Designing a minibinder for a polymerase beta nucleotidyltransferase domain

We start with a largely helical minibinder of 93 residues, which the model cannot place with confidence on its target, a polymerase beta nucleotidyltransferase domain-containing protein from Gammaproteobacteria.

Target sequence: MKPQFGLSPQQYAELLSTLKQFPAIESAIIFGSRAKGTMHERSDIDLAVTGKALDRHMLAELMLAFDESDLPFQVDIQLLSDIQNPALLEHISRIGQVIYP

Starting binder sequence: MSRRFRTERRALRRLARAAAREERRRRKRGMSEEERQVVEIFFDMVDEYDRAWQNNDLEGARASVLDKFRYLRERPIIRPLLRFVKDEGLPLF

The predicted pose of the binder on its target:
């Protein structure tokens, strides 16, 4: 497995360990510049998460968990089932990469 | 799409983050029903703005948010969140 998306092995492990704190997350998909390989050093991490038990309160807790983590990047999280924009869905379908579980 | 060139998208993420911090802080000390309802209204505002942004209809989202904002602006519980929205320069105002 290639490391990945402009993240150090430690940063990648931190990303995954934070997601593991939330059992309701069924999968996480990275997209955007880091999935395309066009990121710069300080680019955001763009995630779409899935899980039938997830709600906006759990997403809020996940955002706070990333704020409290050692990651030096902003993590932009969306619930995949809430995305209705066709261009965004098409981008995630074409470029997105499942990183979790 | 999370193209990072959208200034409004970054502000929206910061708004959602501020709402999350306020909810966590109030949850630890126990929230009254009124406080819980105010927090839910604020999450509704964030959701509506995000959907309008995704659908390129920010003016419709602004109208809806302004009605909710007028109702809530004098309540102390959301004053930190309202100040944050104002200080971030969201085009809702």
């Amino acid at each position: 497995m290639k490391p990945q998306f402009g993240l150090s092995p430690q940063q990648y492990a931190e990303l995954l360990s934070t997601l593991k704190q939330f059992p309701a997350i069924e999968s996480a998909i990275i997209f955007g510049s880091r999935a395309k390989g066009t990121m710069h050093e300080r680019s955001d991490i763009d995630l779409a998460v899935t899980g039938k038990a997830l709600d906006r309160h759990m997403l809020a807790e996940l955002m706070l968990a990333f704020d409290e983590s050692d990651l030096p990047f902003q993590v932009d999280i969306q619930l995949l089932s809430d995305i209705q924009n066709p261009a965004l869905l098409e981008h995630i379908s074409r470029i997105g990469q499942v990183i979790y579980p | 799409m999370s193209r990072r060139f959208r200034t409004e998208r970054r502000a929206l993420r910061r708004l959602a983050r501020a709402a999350a911090r306020e909810e966590r802080r109030r949850r630890k000390r126990g929230m009254s029903e009124e406080e819980r309802q105010v927090v839910e209204i604020f999450f509704d505002m964030v959701d509506e703005y995000d959907r309008a942004w995704q659908n390129n209809d920010l003016e419709g989202a602004r109208a809806s948010v302004l009605d909710k904002f007028r109702y809530l602006r004098e309540r102390p519980i959301i004053r930190p969140l309202l100040r944050f929205v104002k200080d971030e320069g969201l085009p809702l105002f």

Every structure and outcome here comes from computation, not from an experiment. Each new design is made from the best design so far and compared with it, and substitutions always refer to the binder.

1. Could R9V, R13K and R24I, all in the first helix, give the binder a tighter hold on the target? Prediction: no, a looser hold. Two arginines become hydrophobic residues and a third becomes lysine, which lowers the helix's positive charge. Neither design has a reliable placement, so contacts cannot explain the decline. We keep the starting design.

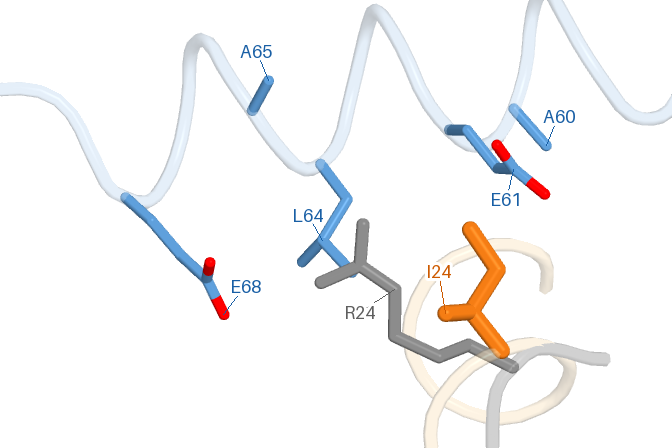
R24I near target Ala60, Glu61, Leu64 and Glu68, with the old side chain in gray, the new one in orange and the target's residues in blue. The close-ups each come from a single predicted structure, whose polar contacts are dashed; a bond that most other predictions lack is treated as absent in the text.

2. How would S2G in the opening loop, E23P in the first helix and E40Q in the second change the interaction? Prediction: they would weaken it. Proline tends to disrupt a helix, which makes E23P a suspect, but the position of the binder remains uncertain and three things change at once. None is kept.

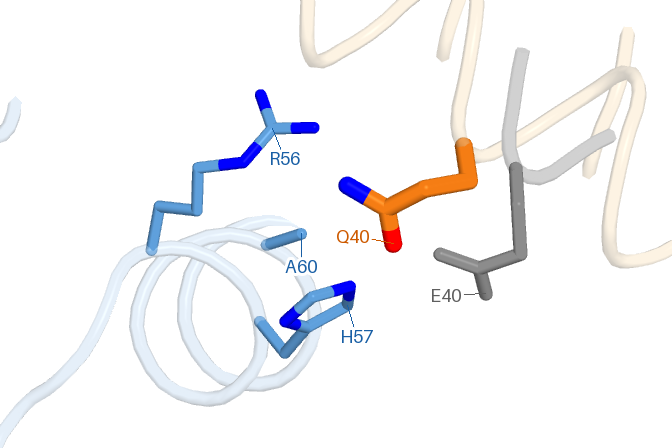
E40Q near target Arg56, His57 and Ala60, with the old binder laid onto the new pose.

3. Do R4E and A20I in the first helix, with Q54F in the second, render the binder less effective at binding? Prediction: yes, less effective. A charge is reversed and two larger hydrophobic side chains appear, yet the binder still finds no convincing site. The cause stays open, and the starting design stands.

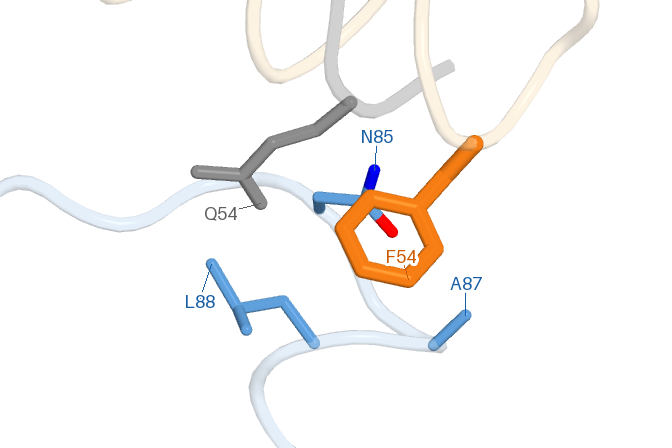
Q54F near target Asn85, Ala87 and Leu88, with the old binder laid onto the new pose.

4. Should we expect E23V alone to boost binding? Prediction: no, expect about the same. Trading an acid for a small hydrophobic residue in the first helix leaves the placement unresolved, so we learn little about this position. The binder keeps Glu23.

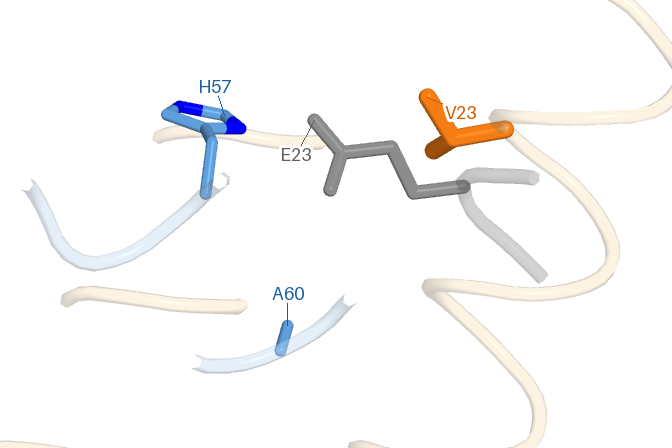
E23V near target His57 and Ala60.

5. Would the binder bind better or worse after E40K, D44K and D47N? Prediction: worse. Three acids along the second helix give way to two lysines and an amide, a sharp shift toward positive charge. There are no dependable contacts to tell us which change matters, and we stay with the starting design.

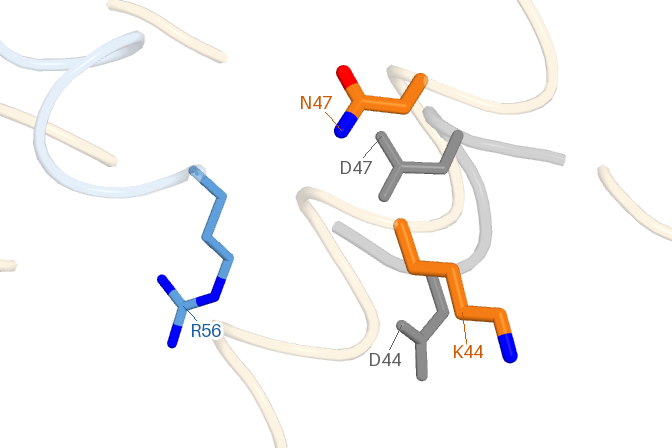
D47N and D44K near target Arg56.

6. Is D50R, in the second helix, expected to be affinity-enhancing or affinity-reducing? Prediction: strongly enhancing. The binder now settles into a defined position on the target. Its new Arg50 only brushes target Gln78, so direct contact hardly explains so large a gain. The target has acids in this region, including Asp76 and Asp82, and replacing a negative charge with a positive one may ease the approach. This becomes the best design so far.

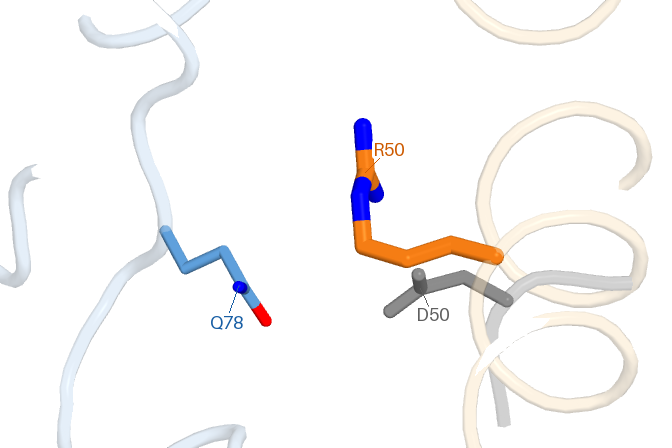
D50R beside target Gln78.

7. Could R9H and R21D in the first helix, with D44Q in the second, tighten the hold? Prediction: no, a far looser hold. Beforehand, binder Arg9 forms salt bridges with target Asp44, Asp46 and Asp76. Binder Arg21 lies against target Leu64 and pairs with Asp67, while the binder's own Asp44 pairs with target Arg56. All three substitutions remove a complementary charge, which probably explains why the model can no longer place the binder. They are discarded.

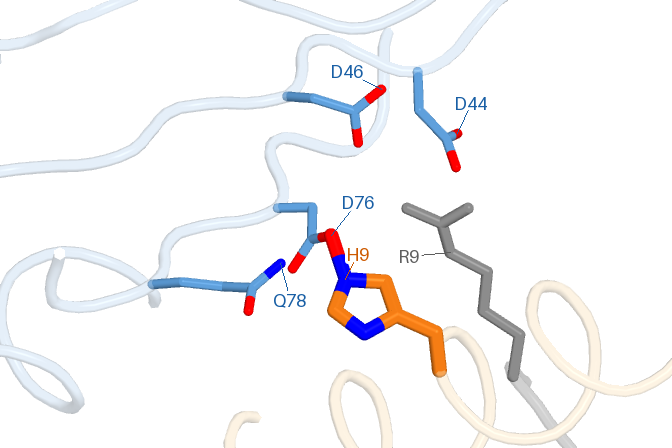
R9H near target Asp44, Asp46, Asp76 and Gln78.

8. How would V39I and D47N in the second helix, with E59R in the third, change the interaction? Prediction: they would strengthen it greatly. Binder residue 39 shifts from grazing target His57 to grazing Arg56. Residue 47 gives up its salt bridge with that arginine for a light touch, and residue 59 makes no lasting contact in either form. Elsewhere, binder Glu23 trades a hydrogen bond to target His57 for a salt bridge with Arg56. Binder Arg27 gains a hydrogen bond to His57 but nears the like charge of Arg56, while binder Glu40 and Phe43 lose contacts with His57. This mixed exchange does not clearly account for the gain. All three are carried forward.

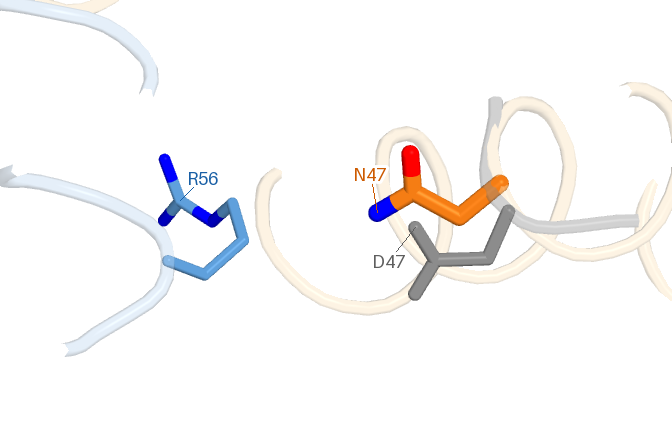
D47N beside target Arg56.

9. Does K86R, in the fourth helix, render the binder less effective? Prediction: no, about equally effective. Neither the lysine nor the arginine keeps in touch with the target, and the charge is preserved, which fits the lack of effect. The binder retains Lys86.

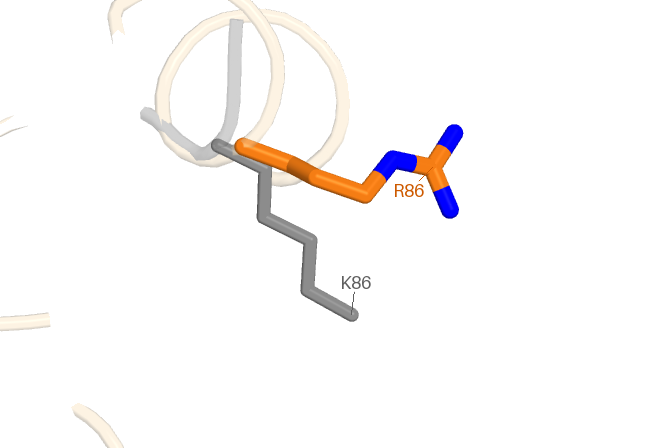
K86R, with no target residue close enough to be drawn.

10. Should we expect R13T and E23Q in the first helix, with F43Q in the second, to boost binding? Prediction: no, expect a steep decline. Binder Arg13 normally bridges target Asp44 and Asp76 and rests against Gln74. Binder Glu23 pairs with target Arg56 and touches His57, and binder Phe43 covers target Arg56 and Ala60. With two charges and an aromatic ring removed together, the placement becomes unreliable, though we cannot apportion the blame. The best design so far is unchanged.

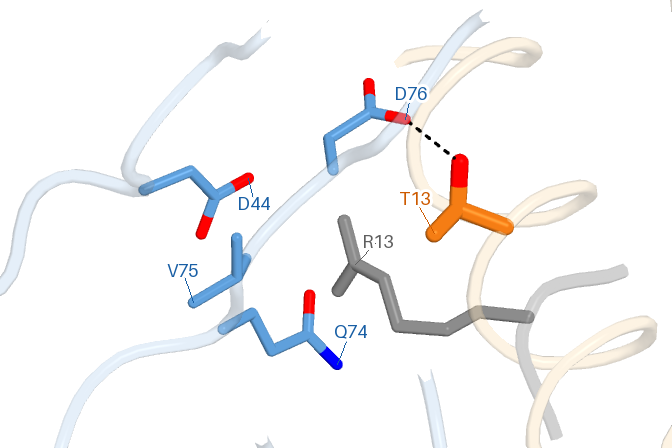
R13T near target Asp44, Gln74, Val75 and Asp76.

11. Would the binder bind better or worse after R9Y in the first helix? Prediction: worse. The tyrosine lies against target Asp76 and hydrogen-bonds to it, but the arginine's salt bridges to target Asp44, Asp46 and Asp76 are gone. Binder Arg13 also loses its bridge to Asp76. This single substitution suggests that a neutral hydrogen-bond donor is a poor replacement for a positive charge at this acidic cluster. Arg9 stays.

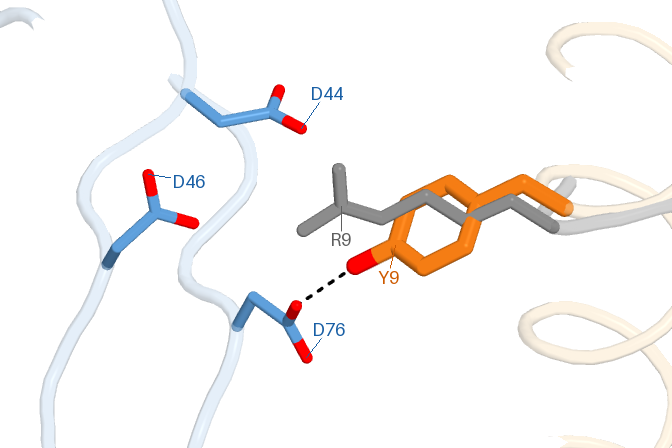
R9Y near target Asp44, Asp46 and Asp76.

12. Are R13K and R24Y in the first helix, with N55S in the second, expected to enhance or reduce affinity? Prediction: to reduce it greatly. The binder loses its defined position. Its Arg24 otherwise pairs with target Glu61 and Glu68 and leans on Leu64, and tyrosine cannot supply that charge. Lysine at 13 stays positive but lacks arginine's broad tip for engaging target Asp44 and Asp76 together. Binder Asn55 only skims target Asn85, so the arginines are the likelier losses. Nothing is adopted.

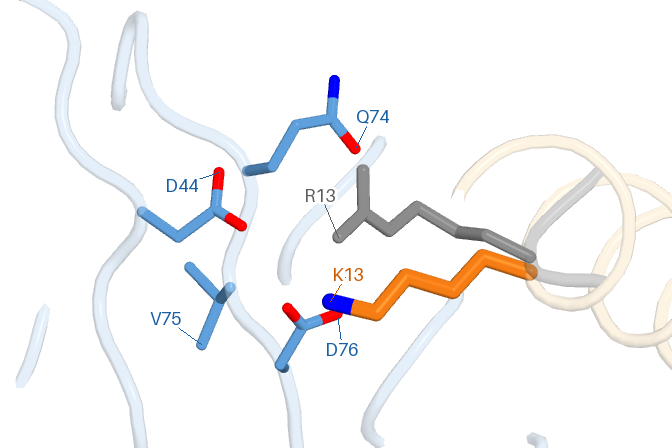
R13K near target Asp44, Gln74, Val75 and Asp76, with the variant laid onto the earlier design's pose.

13. Could A16Y in the first helix, with I39L and E40K in the second, give a tighter hold? Prediction: no, a much looser one. Where binder Ala16 touches target Met63, tyrosine also reaches Ala60 and hydrogen-bonds to the backbone of Arg56. Binder Leu39 loses the isoleucine's faint contact with that arginine, and Lys40 replaces a salt bridge to it with a glancing contact between like charges. The charge reversal plausibly outweighs the added packing, although it is not tested alone. We keep none of the three.

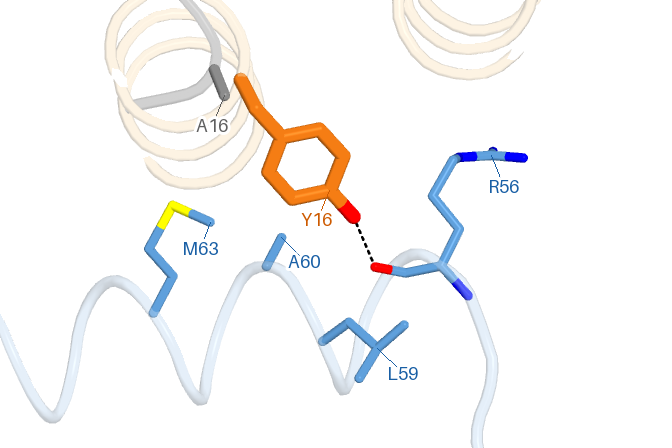
A16Y near target Arg56, Leu59, Ala60 and Met63.

14. How would R13N, R17W and A20L, all in the first helix, change the interaction? Prediction: they would weaken it severely. The model no longer finds a trustworthy placement. The substitutions remove binder Arg13, which pairs with target Asp44 and Asp76, and Arg17, which pairs with target Asp67 and hydrogen-bonds to Gln74. Binder Ala20 sits against target Ala60 and Leu64, where leucine may be too large. Lost charge and crowding are both possible causes, and the design is set aside.

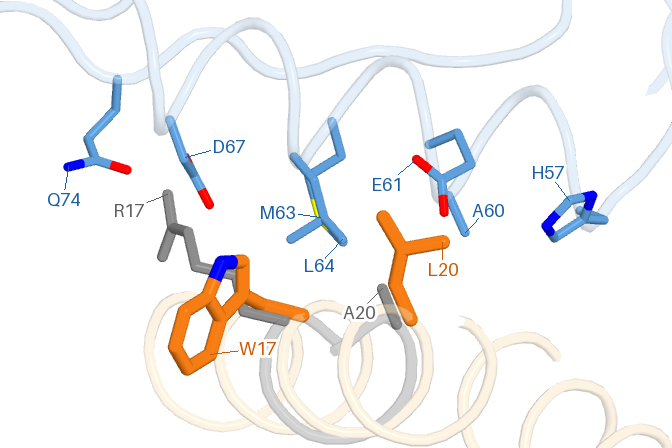
R17W and A20L near target Ala60, Met63, Leu64, Asp67 and Gln74, with the variant laid onto the earlier design's pose.

15. Do A16I, R17F and K28A, also in the first helix, render the binder less effective? Prediction: no, more effective. Binder Ile16 extends the alanine's contact with target Met63 to include Ala60. Binder Phe17 gives up the arginine's bonds to target Asp67 and Gln74 and instead lies across Met63, Leu64 and Asp67. Residue 28 stays clear of the interface. Binder Glu23 and Glu40 gain hydrogen bonds to target His57, while the bridges from binder Arg9 to target Asp46 and from Glu23 to target Arg56 disappear. Better coverage of the target's hydrophobic patch is the likely benefit, though no substitution is isolated. This is now the best design so far.

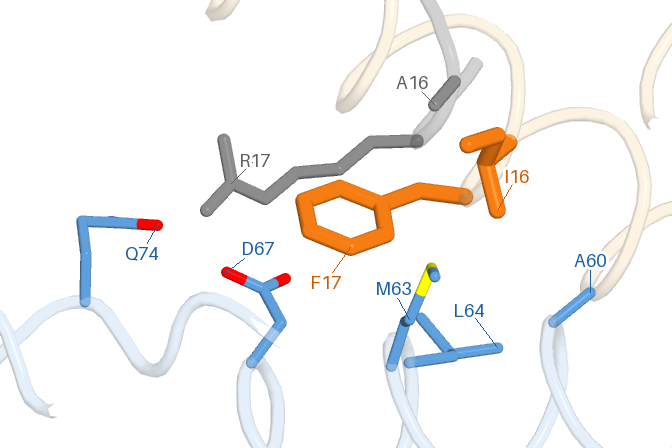
R17F and A16I near target Ala60, Met63, Leu64, Asp67 and Gln74.

16. Should we expect R24Q, in the first helix, to boost binding? Prediction: no, expect a large decline. Binder Arg24 pairs with target Glu61 and Glu68, and with glutamine in its place the binder's position becomes uncertain. Glutamine is polar but shorter and uncharged, so a long, positive side chain appears to be what these glutamates need. That fits the earlier designs with isoleucine or tyrosine here. Arg24 stays.

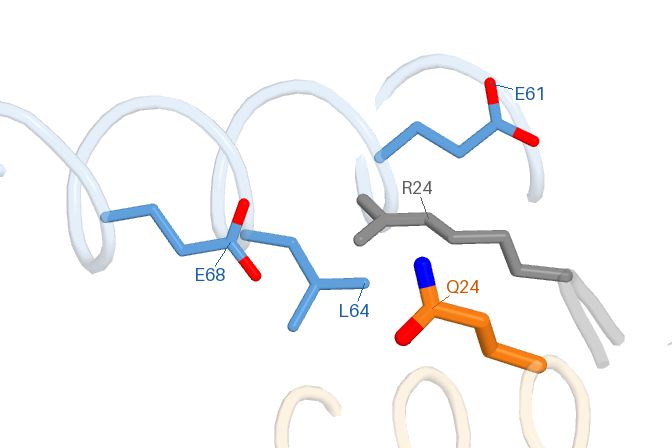
R24Q near target Glu61, Leu64 and Glu68.

17. Would the binder bind better or worse after R21F in the same helix? Prediction: much worse. Binder Arg21 does two jobs, resting on target Leu64 and forming a salt bridge with Asp67. Phenylalanine loses the bridge and scarcely reaches the leucine. Contacts shift elsewhere too, with binder Arg27 gaining a bridge to target Glu61 and Arg50 losing one to target Asp82. The edge of the hydrophobic patch seems to call for a flexible side chain with a positive tip, so we keep Arg21.

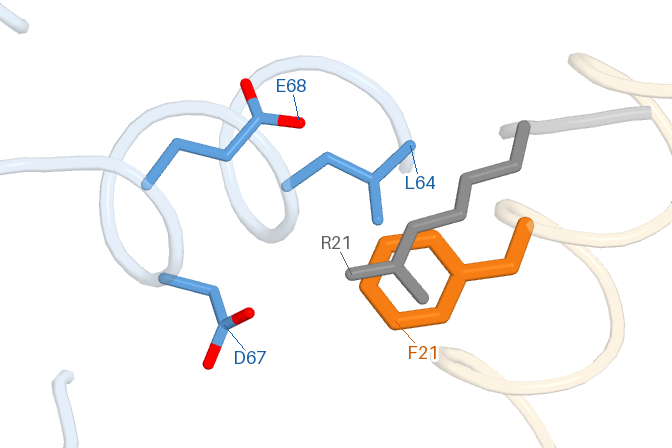
R21F near target Leu64, Asp67 and Glu68.

18. Are R13K in the first helix, with R51Y and N55F in the second, expected to be affinity-enhancing or affinity-reducing? Prediction: strongly reducing. Binder Lys13 touches target Asp76 but makes neither of the arginine's salt bridges. Tyr51 only grazes target Gln78 and Asp82, whereas Arg51 lies against Asp82. Phe55 contacts target Gln84 and Asn85 but cannot reproduce the asparagine's hydrogen bonds to the backbone of Asp82 and Gln84. The new packing apparently fails to repay the lost polar bonds, and the best design so far stands.

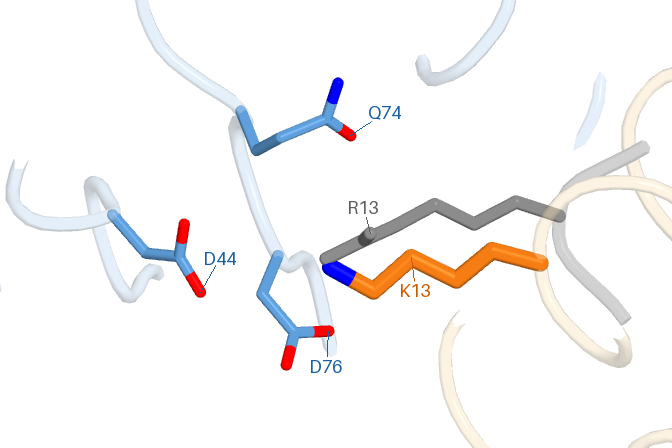
R13K near target Asp44, Gln74 and Asp76.

19. Could R13K in the first helix, with F43Q and Q54H in the second, give a tighter hold? Prediction: no, a far looser hold. Binder Lys13 keeps the bridge to target Asp44, but merely touches Asp76 and loses Gln74. Gln43 retains the phenylalanine's contact with target Arg56 but not with His57, from which binder Glu23 and Glu40 also lose packing. His54 rests on target Gln78 just as the glutamine does. The losses at binder positions 13 and 43 are the likelier causes, and none of these substitutions is kept.

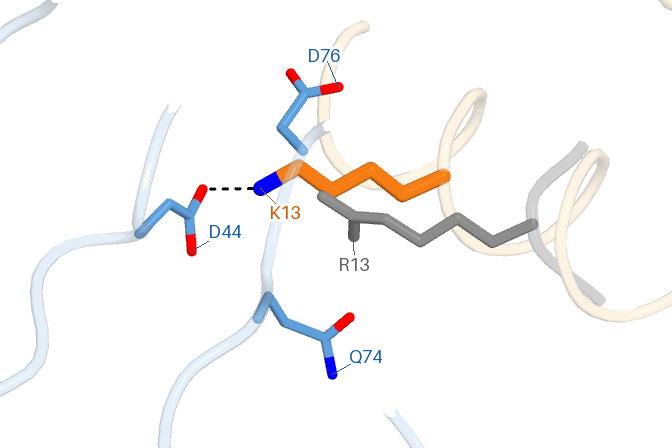
R13K near target Asp44, Gln74 and Asp76.

The best design overall is design 15, which carries A16I, R17F, K28A, V39I, D47N, D50R and E59R. It has a confidently modelled interface and is predicted to bind far better than the starting design.

Final binder sequence: MSRRFRTERRALRRLIFAAAREERRRRARGMSEEERQVIEIFFDMVNEYRRAWQNNDLRGARASVLDKFRYLRERPIIRPLLRFVKDEGLPLF

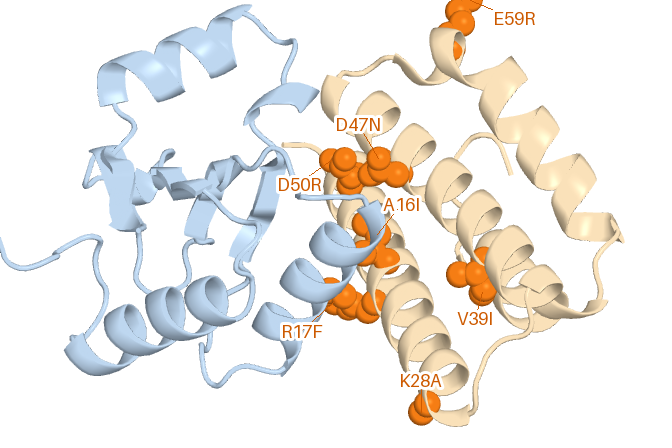
The whole final complex, with the target in pale blue, the binder in pale orange and the side chains that differ from the start as orange spheres.

What does this target want from a binder? The predictions favor a first helix with a hydrophobic center flanked by arginines. Binder Ile16, Phe17 and the small Ala20 cover target Ala60, Met63 and Leu64. On one side, binder Arg9 and Arg13 meet target Asp44 and Asp76. On the other, Arg21 meets target Asp67, and Arg24 meets target Glu61 and Glu68. Single substitutions support the arginines at 9, 21 and 24. Every design that replaces Arg13, even with lysine, fares worse, but always alongside other changes.

Around target Arg56 and His57, the predictions favor acids and an aromatic ring, supplied by binder Glu23, Glu40, Asp44 and Phe43, with neutral Asn47 nearby. Further along the second helix, they favor arginine over aspartate at 50, where it finally pairs with target Asp82. Binder Arg51, Gln54 and Asn55 complete that end against target Gln78, Asp82 and Gln84, with the asparagine bonding to the backbone.

The predictions argue against removing the flanking arginines and, less directly, against lysines facing target Arg56 or extra bulk at binder position 20. They favor added hydrophobic surface where it lies over the target's hydrophobic patch, with charges matched all around it.